A nanobody on a DUF6630 domain: one interface, one edit after another

The most distinctive residue at this site is a phenylalanine on a helix of the target, a broad greasy ring set among glutamines and a glutamate. The target is a DUF6630 domain-containing protein from Chryseobacterium vrystaatense, and the binder is a nanobody. Nobody has measured binding here; the structures and the outcomes alike are computed by a predictive model.

Target sequence: MEKYFRIVNLLIPNQLELDQMKLRLSKINEQPEIYIKDNSRMITKSDDYLWLAMVDLLIDNGYAFEIDWKENCKTAEDCINNLFKKYKIFLELHIDVDEETDPEEFFRIANRELEKLGNYRIYLIDINSDSYVFTVGKLDSVQELQFLDKRISIF
Starting binder: QVQLVESGGGSVQAGGSLRLSCVASGDIRGFNLLGWFRQAPGKEREGVAALSLSTGTTYYADSVKGRFTVSLDNAKNTVYLQMNSLKPEDTALYYCAAIGNEPPPGGRPRAHYYWGQGTQVTVSA

Co-folded model of the target and the binder:
Amino acid sequence: MEKYFRIVNLLIPNQLELDQMKLRLSKINEQPEIYIKDNSRMITKSDDYLWLAMVDLLIDNGYAFEIDWKENCKTAEDCINNLFKKYKIFLELHIDVDEETDPEEFFRIANRELEKLGNYRIYLIDINSDSYVFTVGKLDSVQELQFLDKRISIF
Amino acid sequence: QVQLVESGGGSVQAGGSLRLSCVASGDIRGFNLLGWFRQAPGKEREGVAALSLSTGTTYYADSVKGRFTVSLDNAKNTVYLQMNSLKPEDTALYYCAAIGNEPPPGGRPRAHYYWGQGTQVTVSA
Repeated sequence: MEKYFRIVNLLIPNQLELDQMKLRLSKINEQPEIYIKDNSRMITKSDDYLWLAMVDLLIDNGYAFEIDWKENCKTAEDCINNLFKKYKIFLELHIDVDEETDPEEFFRIANRELEKLGNYRIYLIDINSDSYVFTVGKLDSVQELQFLDKRISIF
Repeated sequence: QVQLVESGGGSVQAGGSLRLSCVASGDIRGFNLLGWFRQAPGKEREGVAALSLSTGTTYYADSVKGRFTVSLDNAKNTVYLQMNSLKPEDTALYYCAAIGNEPPPGGRPRAHYYWGQGTQVTVSA
């Protein structure tokens, strides 16, 4: 649980939502059946359910988005701009790309633009699926997350 | 392609010190992090200390803060782990690791960990 608390401290700036996240993850760790029984991902006790629970809670609270790997780039851009609003980052992206550009390539292009502007990066929270779970953060925070868990990567 | 070779492991008594070295073959400038992970018998591999190649910021596991120091010699492509005040709980196989965003040629598109073969550290009571 110490690793998960260190991770969510980096992900959630709002103290009330952070406290609620820690309580929910602790409850799921003690009583996994509560999460597994009602989960839309059709998971079992043999899965890494704490990781998936954290992802679901991030998405539910607007701190991450999940899109299909073939999703259109306008949807991906809208998600990023909503993440900027949620994190109170005063940026807005408007990037023109070819119709054939997939979301992963779009995220890389967007990160090259963000690198020119400052310290924010778009990053993946890998759940071993065909979807991308992604969010935004400051470079130092994202690099600490990568140190903490190999399922974190920068586009 | 990058290869990582660790050295400097061994046995020491509690309270002792060791210095691990990891030489990287190839160009490390494409990586985000370079550092050290460890795995004790029956446990998952965990991060010990790492250094950001872009910012120079260092990261440490809470259990080693104040005792371990990670550093980089760019001229030698060598990352060091200075381990002081060693405890029996520090006994593990220590791996040098590099974390990159770009896959190796022919690899998958997601971020990749490059691992050394590991060096054993044993701390006796």

Residues are numbered sequentially along each chain, so the nanobody numbers follow no antibody scheme.

The phenylalanine is F147 of the target. In the starting model, three binder residues lie against it: L33 in CDR1, and A50 and Y59 in CDR2. Around it, the binder's S52, S54 and Y59 hydrogen-bond to the target's Q143, and T57 bonds to D140. Further along, CDR3 reaches a second patch, where N101 meets I154, A111 meets S153, Y113 meets Q146 and K150, and R110 forms a salt bridge with D126. In the framework, D62 pairs with the target's R6. Each candidate below changes the incumbent, meaning the best design so far, and the incumbent is replaced only when a candidate is predicted to bind better.

Begin in CDR3 with the edit A111Y. The binder's A111 is a small side chain resting on the target's S153, and tyrosine is far bulkier and aromatic. For the A111Y variant, in which direction does binding to the target change? In neither, by the prediction: the candidate ranks about level, and the starting design remains the incumbent. Y111 now lies against K150 instead of S153. One modest contact seems to be exchanged for another, which would fit a flat result.

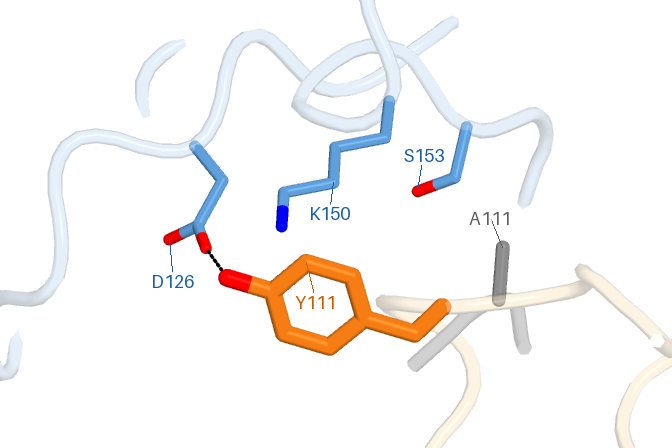
Close-up of A111Y, with the old side chain in gray, the new one in orange and the target's D126, K150 and S153 in blue. These views use one predicted model apiece and draw its polar contacts as dashes; the text follows the consensus of the predictions, so the two can differ.

Two positions further on, the edit is Y113R. The binder's Y113 hydrogen-bonds to the backbone of the target's Q146 and lies along K150. If arginine goes in at 113, is the complex more or less stable? More stable, the model predicts, and this candidate becomes the incumbent. R113 keeps the bond to the Q146 backbone and the contact with K150, and adds a bond to the backbone of F147. The binder's S54 and Y59 lose their hydrogen bonds to Q143 along the way. A likely reason for the net gain is that arginine, long and rich in hydrogen-bonding groups, can serve two backbone sites at once, even with a lysine close by.

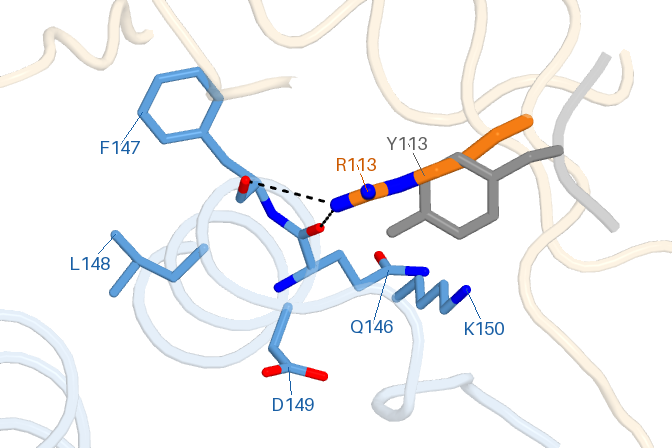
Close-up of Y113R with the target's Q146, F147, L148, D149 and K150.

Now CDR1, and the edit L33P. The binder's L33 sits against Q143, Q146 and F147 of the target. Does L33P improve binding, or is it a liability? It is a liability, and a large one by the prediction; the incumbent stands. The model no longer finds a placement it trusts, so there are no new contacts to read. Proline is smaller than leucine and rigid, and probably fills the space beside F147 less well.

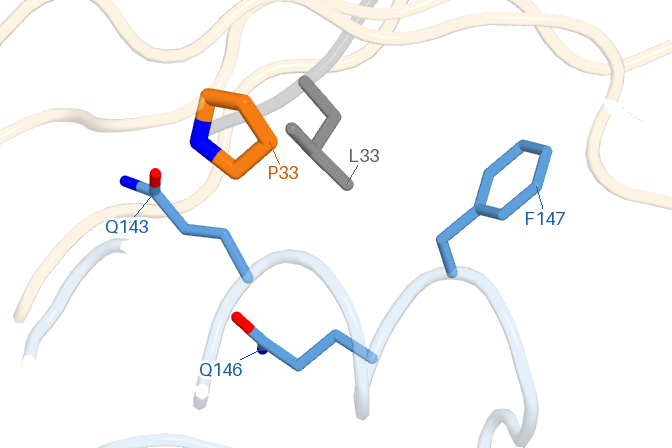
Close-up of L33P with the target's Q143, Q146 and F147.

The next edit is T57E, in CDR2. The binder's T57 gives a hydrogen bond to the target's D140, an acidic residue. What is the binding outcome of T57E? A reduction, plain rather than drastic, is predicted, and the incumbent stays. E57 has no bond to D140 and sits near it with the same negative charge, while P109 elsewhere picks up a contact with L124. Repulsion between the two acids is the likely cost.

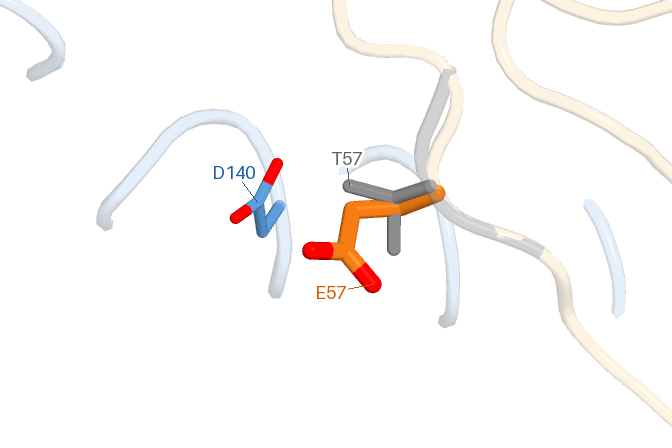
Close-up of T57E with the target's D140.

Back in CDR1, consider N32R. In the incumbent, the binder's N32 hydrogen-bonds to Q146 of the target. Should N32R go into an affinity-maturation round? No; it is predicted to undermine binding severely, and the incumbent is unchanged. The pose itself becomes unreliable, so the fate of the Q146 bond can't be read. Arginine is much longer than asparagine and carries a charge, and perhaps it cannot be accommodated where the smaller amide fits.

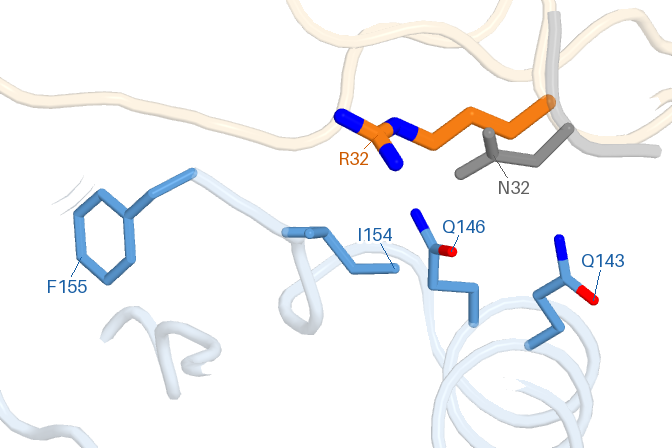
Close-up of N32R with the target's Q143, Q146, I154 and F155.

Y59N returns to CDR2. The incumbent's Y59 hydrogen-bonds to the backbone of the target's D140 and spreads over Q143, E144 and F147. Does this substitution tend to improve binding or to spoil it? It tends to spoil it, with a large predicted loss, and the incumbent holds. Again the model offers no dependable arrangement. Asparagine can still form hydrogen bonds but has no ring, so the missing aromatic surface is the probable problem.

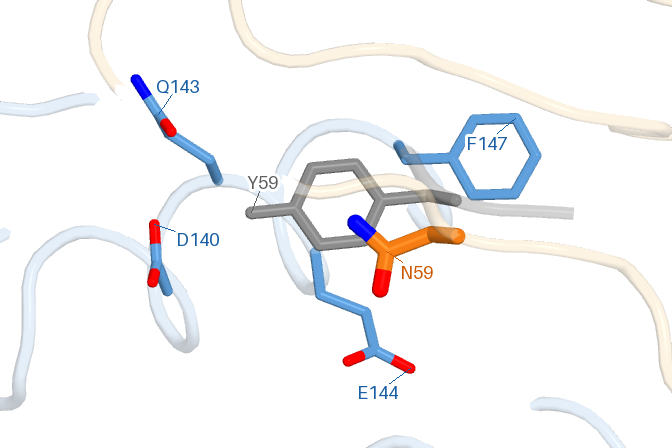
Close-up of Y59N with the target's D140, Q143, E144 and F147.

The following candidate combines three edits: Y59A, G107Y and R110N. Y59 has the contacts just described, G107 in CDR3 only grazes the target's E104, and R110 forms the salt bridge with D126. In which direction does the triple variant move? Downward, and far, according to the prediction; the incumbent stays. No trustworthy pose emerges. Y59N alone is predicted to do great harm, so losing the tyrosine may be enough to account for this, but the shares of G107Y and R110N cannot be separated.

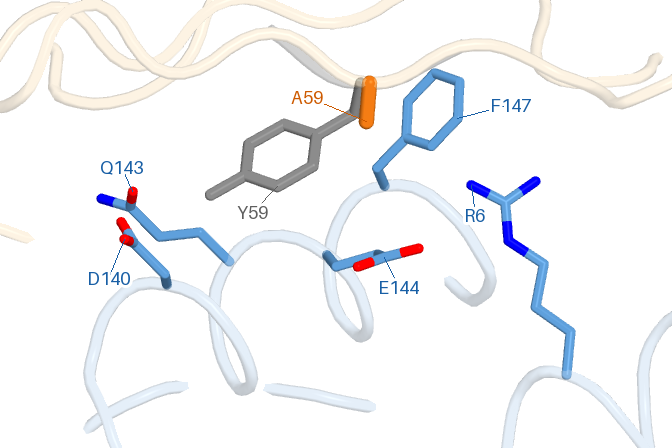
Close-up of Y59A, with the variant laid onto the earlier design's pose and the target's R6, D140, Q143, E144 and F147 shown.

The same tyrosine can instead become an acid: Y59E. The residue being replaced still touches D140, Q143, E144 and F147. Would the complex be more or less stable with glutamate there? Much less stable, by the prediction, and the incumbent is kept. The interface can't be placed with confidence. Glutamate lacks the ring and brings a negative charge towards the target's D140 and E144, and both features probably count against it.

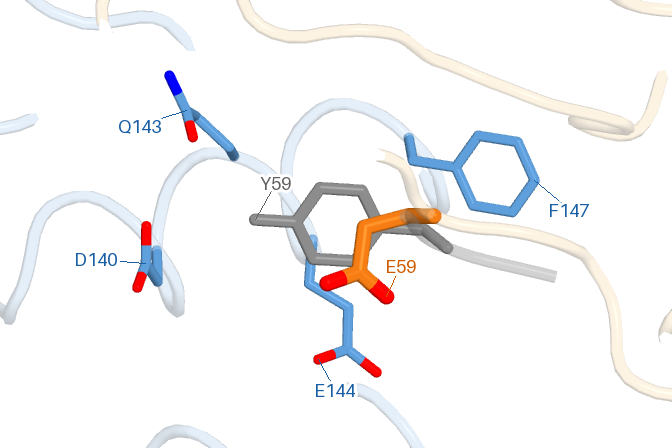
Close-up of Y59E with the target's D140, Q143, E144 and F147.

In CDR3, N101W replaces a small amide with the largest aromatic side chain. The binder's N101 hydrogen-bonds to Q146 and to the backbone of I154, and also rests on I154. Is N101W an improvement or a liability? It is a serious liability in the prediction, and the incumbent remains. Here the new contacts can be read: W101 lies against L139 and I154 but makes neither of the old hydrogen bonds, while Y59 regains one to Q143. The added greasy contact apparently doesn't repay the lost polar ones.

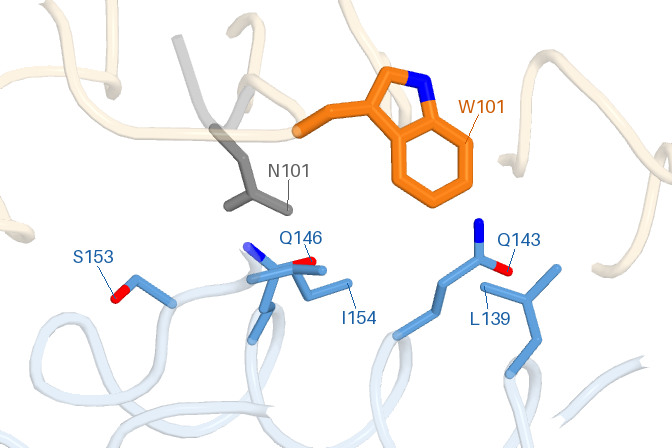
Close-up of N101W with the target's L139, Q143, Q146, S153 and I154.

A50R goes to the edge of the aromatic patch. The binder's A50 is a small residue lying against F147. What is the binding outcome of A50R? A large reduction is predicted, and the incumbent stands. The model loses its hold on the pose. A long, charged arginine probably does not fit in the space that alanine occupies next to a greasy ring.

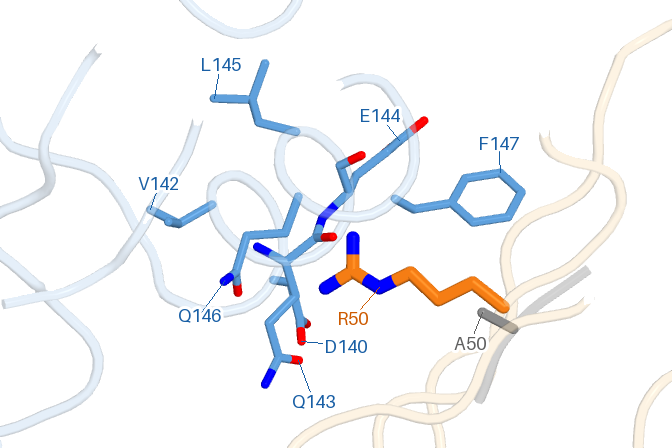
Close-up of A50R, with the variant laid onto the earlier design's pose and the target's D140, V142, Q143, E144, L145, Q146 and F147 shown.

P109R is next, in CDR3. The binder's P109 lies against E104 and F155 of the target, and its backbone hydrogen-bonds to S153. Should P109R go into a maturation round? It is optional; predicted binding is about the same, so the incumbent does not change. R109 forms a salt bridge with E104, an attraction of opposite charges, while the contact with F155 and the backbone bond to S153 disappear. Gain and loss plausibly cancel.

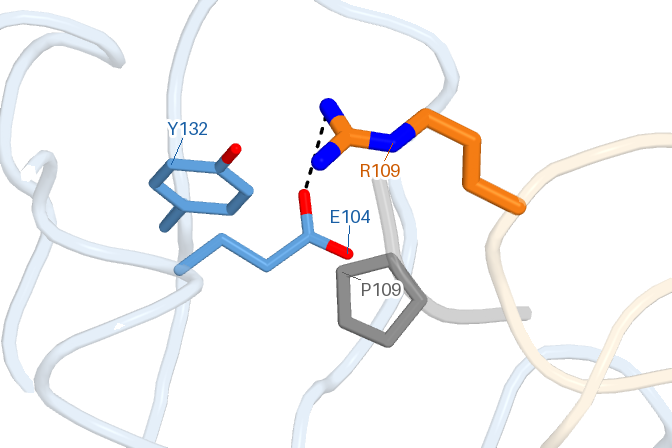
Close-up of P109R, with the old binder laid onto the new pose and the target's E104 and Y132 shown.

G107S is a small edit in the same loop, adding only a short polar side chain. The binder's G107 just brushes the target's E104. Does it tend to help binding or to harm it? It tends to harm it, plainly though not drastically, in the prediction, and the incumbent stays. S107 brushes E104 much as glycine did. The visible change is elsewhere: R113 loses its bond to the backbone of F147. That may contribute, but the contacts don't show how the edit causes it.

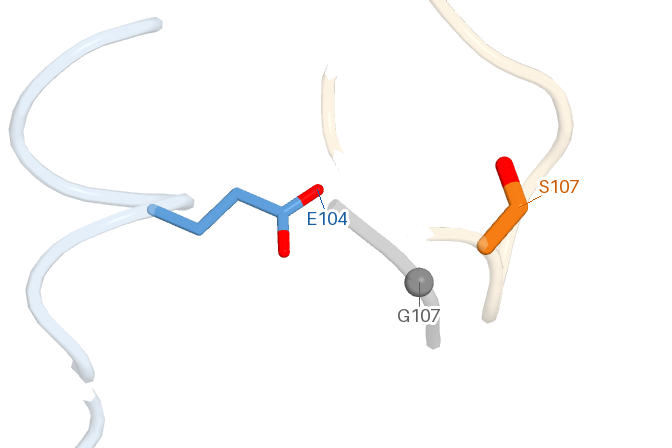
Close-up of G107S with the target's E104.

Another triple candidate carries N32L, N101V and P109Q. In the incumbent, N32 bonds to Q146, N101 bonds to Q146 and to the backbone of I154, and P109 has its contacts with E104, F155 and S153. Which way does binding move? Far downward, by the prediction, leaving the incumbent in place. The pose is not reliable. Leucine and valine cannot make the side-chain hydrogen bonds that the two asparagines provide, which may matter, but no single edit can be given the blame.

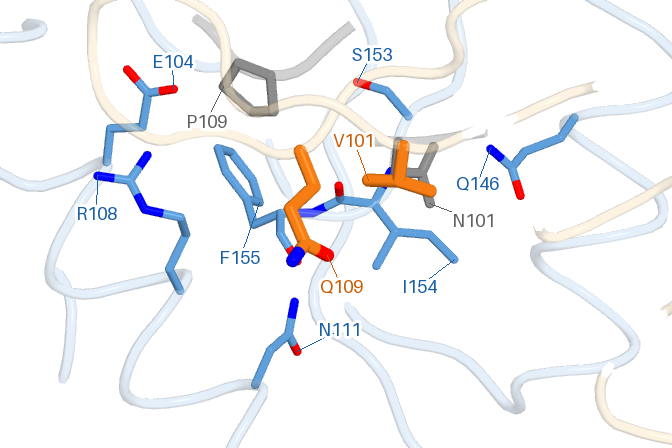
Close-up of P109Q and N101V, with the variant laid onto the earlier design's pose and the target's E104, R108, N111, Q146, S153, I154 and F155 shown.

N101D changes the same asparagine to an acid of nearly the same size. The old residue's bonds to Q146 and the I154 backbone are at stake, along with its contact with I154. If N101D goes in, is the complex more or less stable? More stable, the model predicts, and this candidate becomes the incumbent. D101 keeps all three contacts and also touches S153. Elsewhere, F37 comes against F147, Y59 bonds to the side chain of D140, and R110 gains a backbone hydrogen bond to S153. Similar size and retained polarity probably let aspartate hold the place that tryptophan could not.

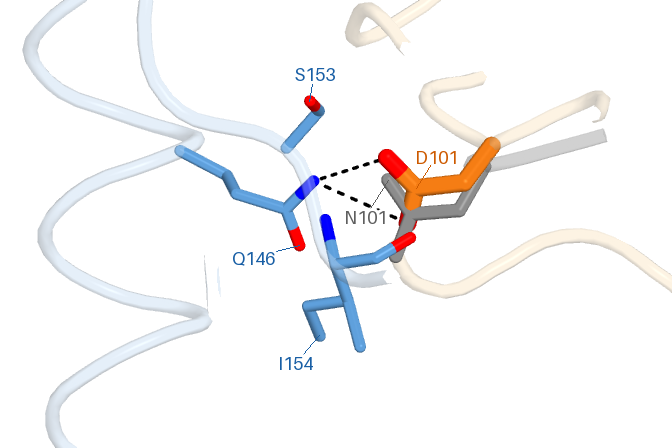
Close-up of N101D with the target's Q146, S153 and I154.

The next candidate makes three edits in CDR3: P104G, R108K and A111L. The binder's P104 has no steady contact with the target, R108 bonds to the backbone of S129 and lies against S129 and Y132, and A111 only skims Q146, K150, I152 and S153. Is the combination an improvement or a liability? It is an improvement, by the prediction, and it becomes the incumbent. K108 bonds to the backbones of S129 and S131 and lies against L124 and Y132, while L111 settles on Q146 and K150. Y59 also touches D140, and P109 shifts from E104 towards S153 and I154, though R110 loses its backbone bond to S153. The larger greasy side chain at 111 may help, but the three edits are never separated, so the gain belongs to the set.

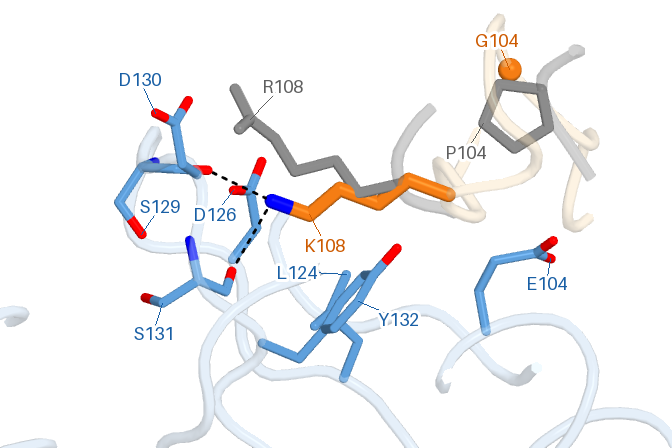
Close-up of R108K and P104G with the target's E104, L124, D126, S129, D130, S131 and Y132.

Y59E can now be asked again in this new setting. Y59 has more to lose here: it bonds to both the backbone and the side chain of D140, and lies against D140, Q143, E144 and F147. What is the binding outcome this time? A large reduction is predicted once more, and the incumbent stands. No credible pose is found. The same inference serves: an acid without a ring is a poor match for F147 with D140 and E144 alongside.

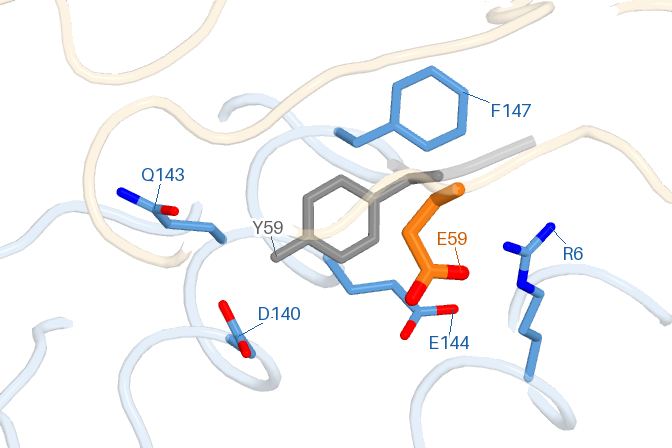
Close-up of Y59E, with the variant laid onto the earlier design's pose and the target's R6, D140, Q143, E144 and F147 shown.

One more triple candidate joins N32G, S52F and L111T. N32 bonds to Q146, S52 in CDR2 bonds to Q143, and L111 lies against Q146 and K150. Should this set go into a maturation round? No; it is predicted to undermine binding badly, and the incumbent is kept. G32 merely grazes Q143, and F52 covers Q143 and E144 without the old bond. T111 gains several hydrogen bonds, to Q146, S153 and the I152 backbone, with a further one from its own backbone to S153. Meanwhile L33 loses Q146, and T57 loses D140 altogether. The lost contacts in CDR1 and CDR2 may outweigh the new ones at 111, but the edits can't be judged apart.

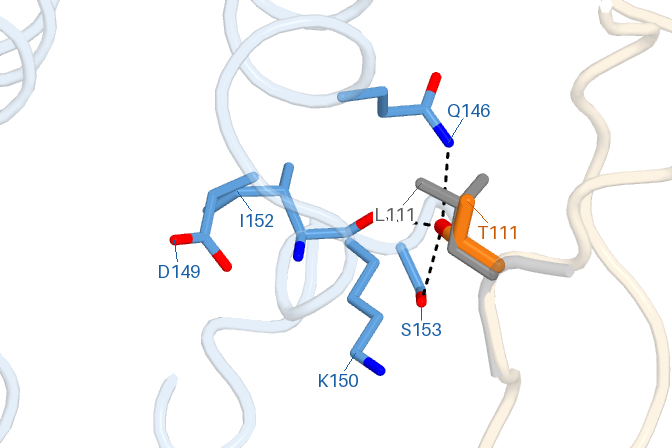
Close-up of L111T with the target's Q146, D149, K150, I152 and S153.

The overall best is therefore the design with Y113R, N101D, P104G, R108K and A111L together, predicted to bind far better than the starting nanobody.

Final binder: QVQLVESGGGSVQAGGSLRLSCVASGDIRGFNLLGWFRQAPGKEREGVAALSLSTGTTYYADSVKGRFTVSLDNAKNTVYLQMNSLKPEDTALYYCAAIGDEPGPGGKPRLHRYWGQGTQVTVSA

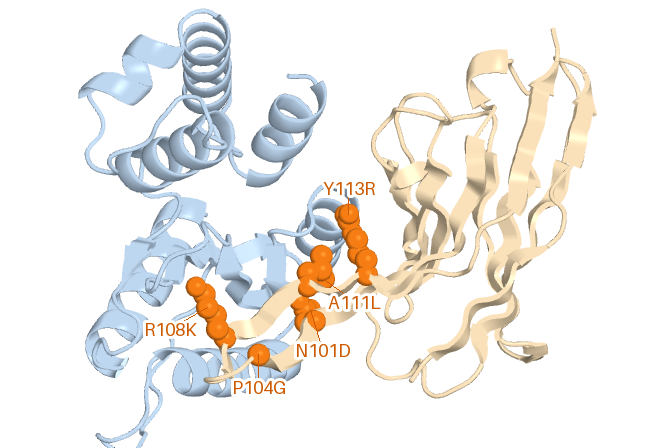
The whole final complex, with the target in pale blue, the binder in pale orange and the side chains that differ from the start as orange spheres.

What, then, does this target want from a binder? Around F147, the predictions favor a snug, greasy and aromatic surface: leucine at 33, a small residue such as alanine at 50, and above all tyrosine at 59, where asparagine and glutamate each fail badly on their own. Near D140, they favor a neutral side chain that can hydrogen-bond, such as threonine at 57, and disfavor an added acid. At 32, asparagine with its bond to Q146 is the safe choice; arginine fares badly alone, while leucine and glycine appear only in losing combinations.

In CDR3, position 101 wants a compact polar side chain that reaches Q146 and the I154 backbone, with aspartate favored over asparagine and tryptophan strongly disfavored. Position 113 favors arginine over tyrosine, and glycine at 107 is better left alone. Position 109 tolerates arginine in place of proline. At 111, tyrosine is neutral in the starting design, and leucine belongs to a winning set without proof of its own share; the same doubt covers lysine at 108 and glycine at 104. The binder's D62, paired with the target's R6, is never varied, so keeping it is only a sensible default. The things to avoid are acids beside D140 and E144, bulk or charge forced in against F147, and greasy contact bought at the price of the hydrogen bonds at 101.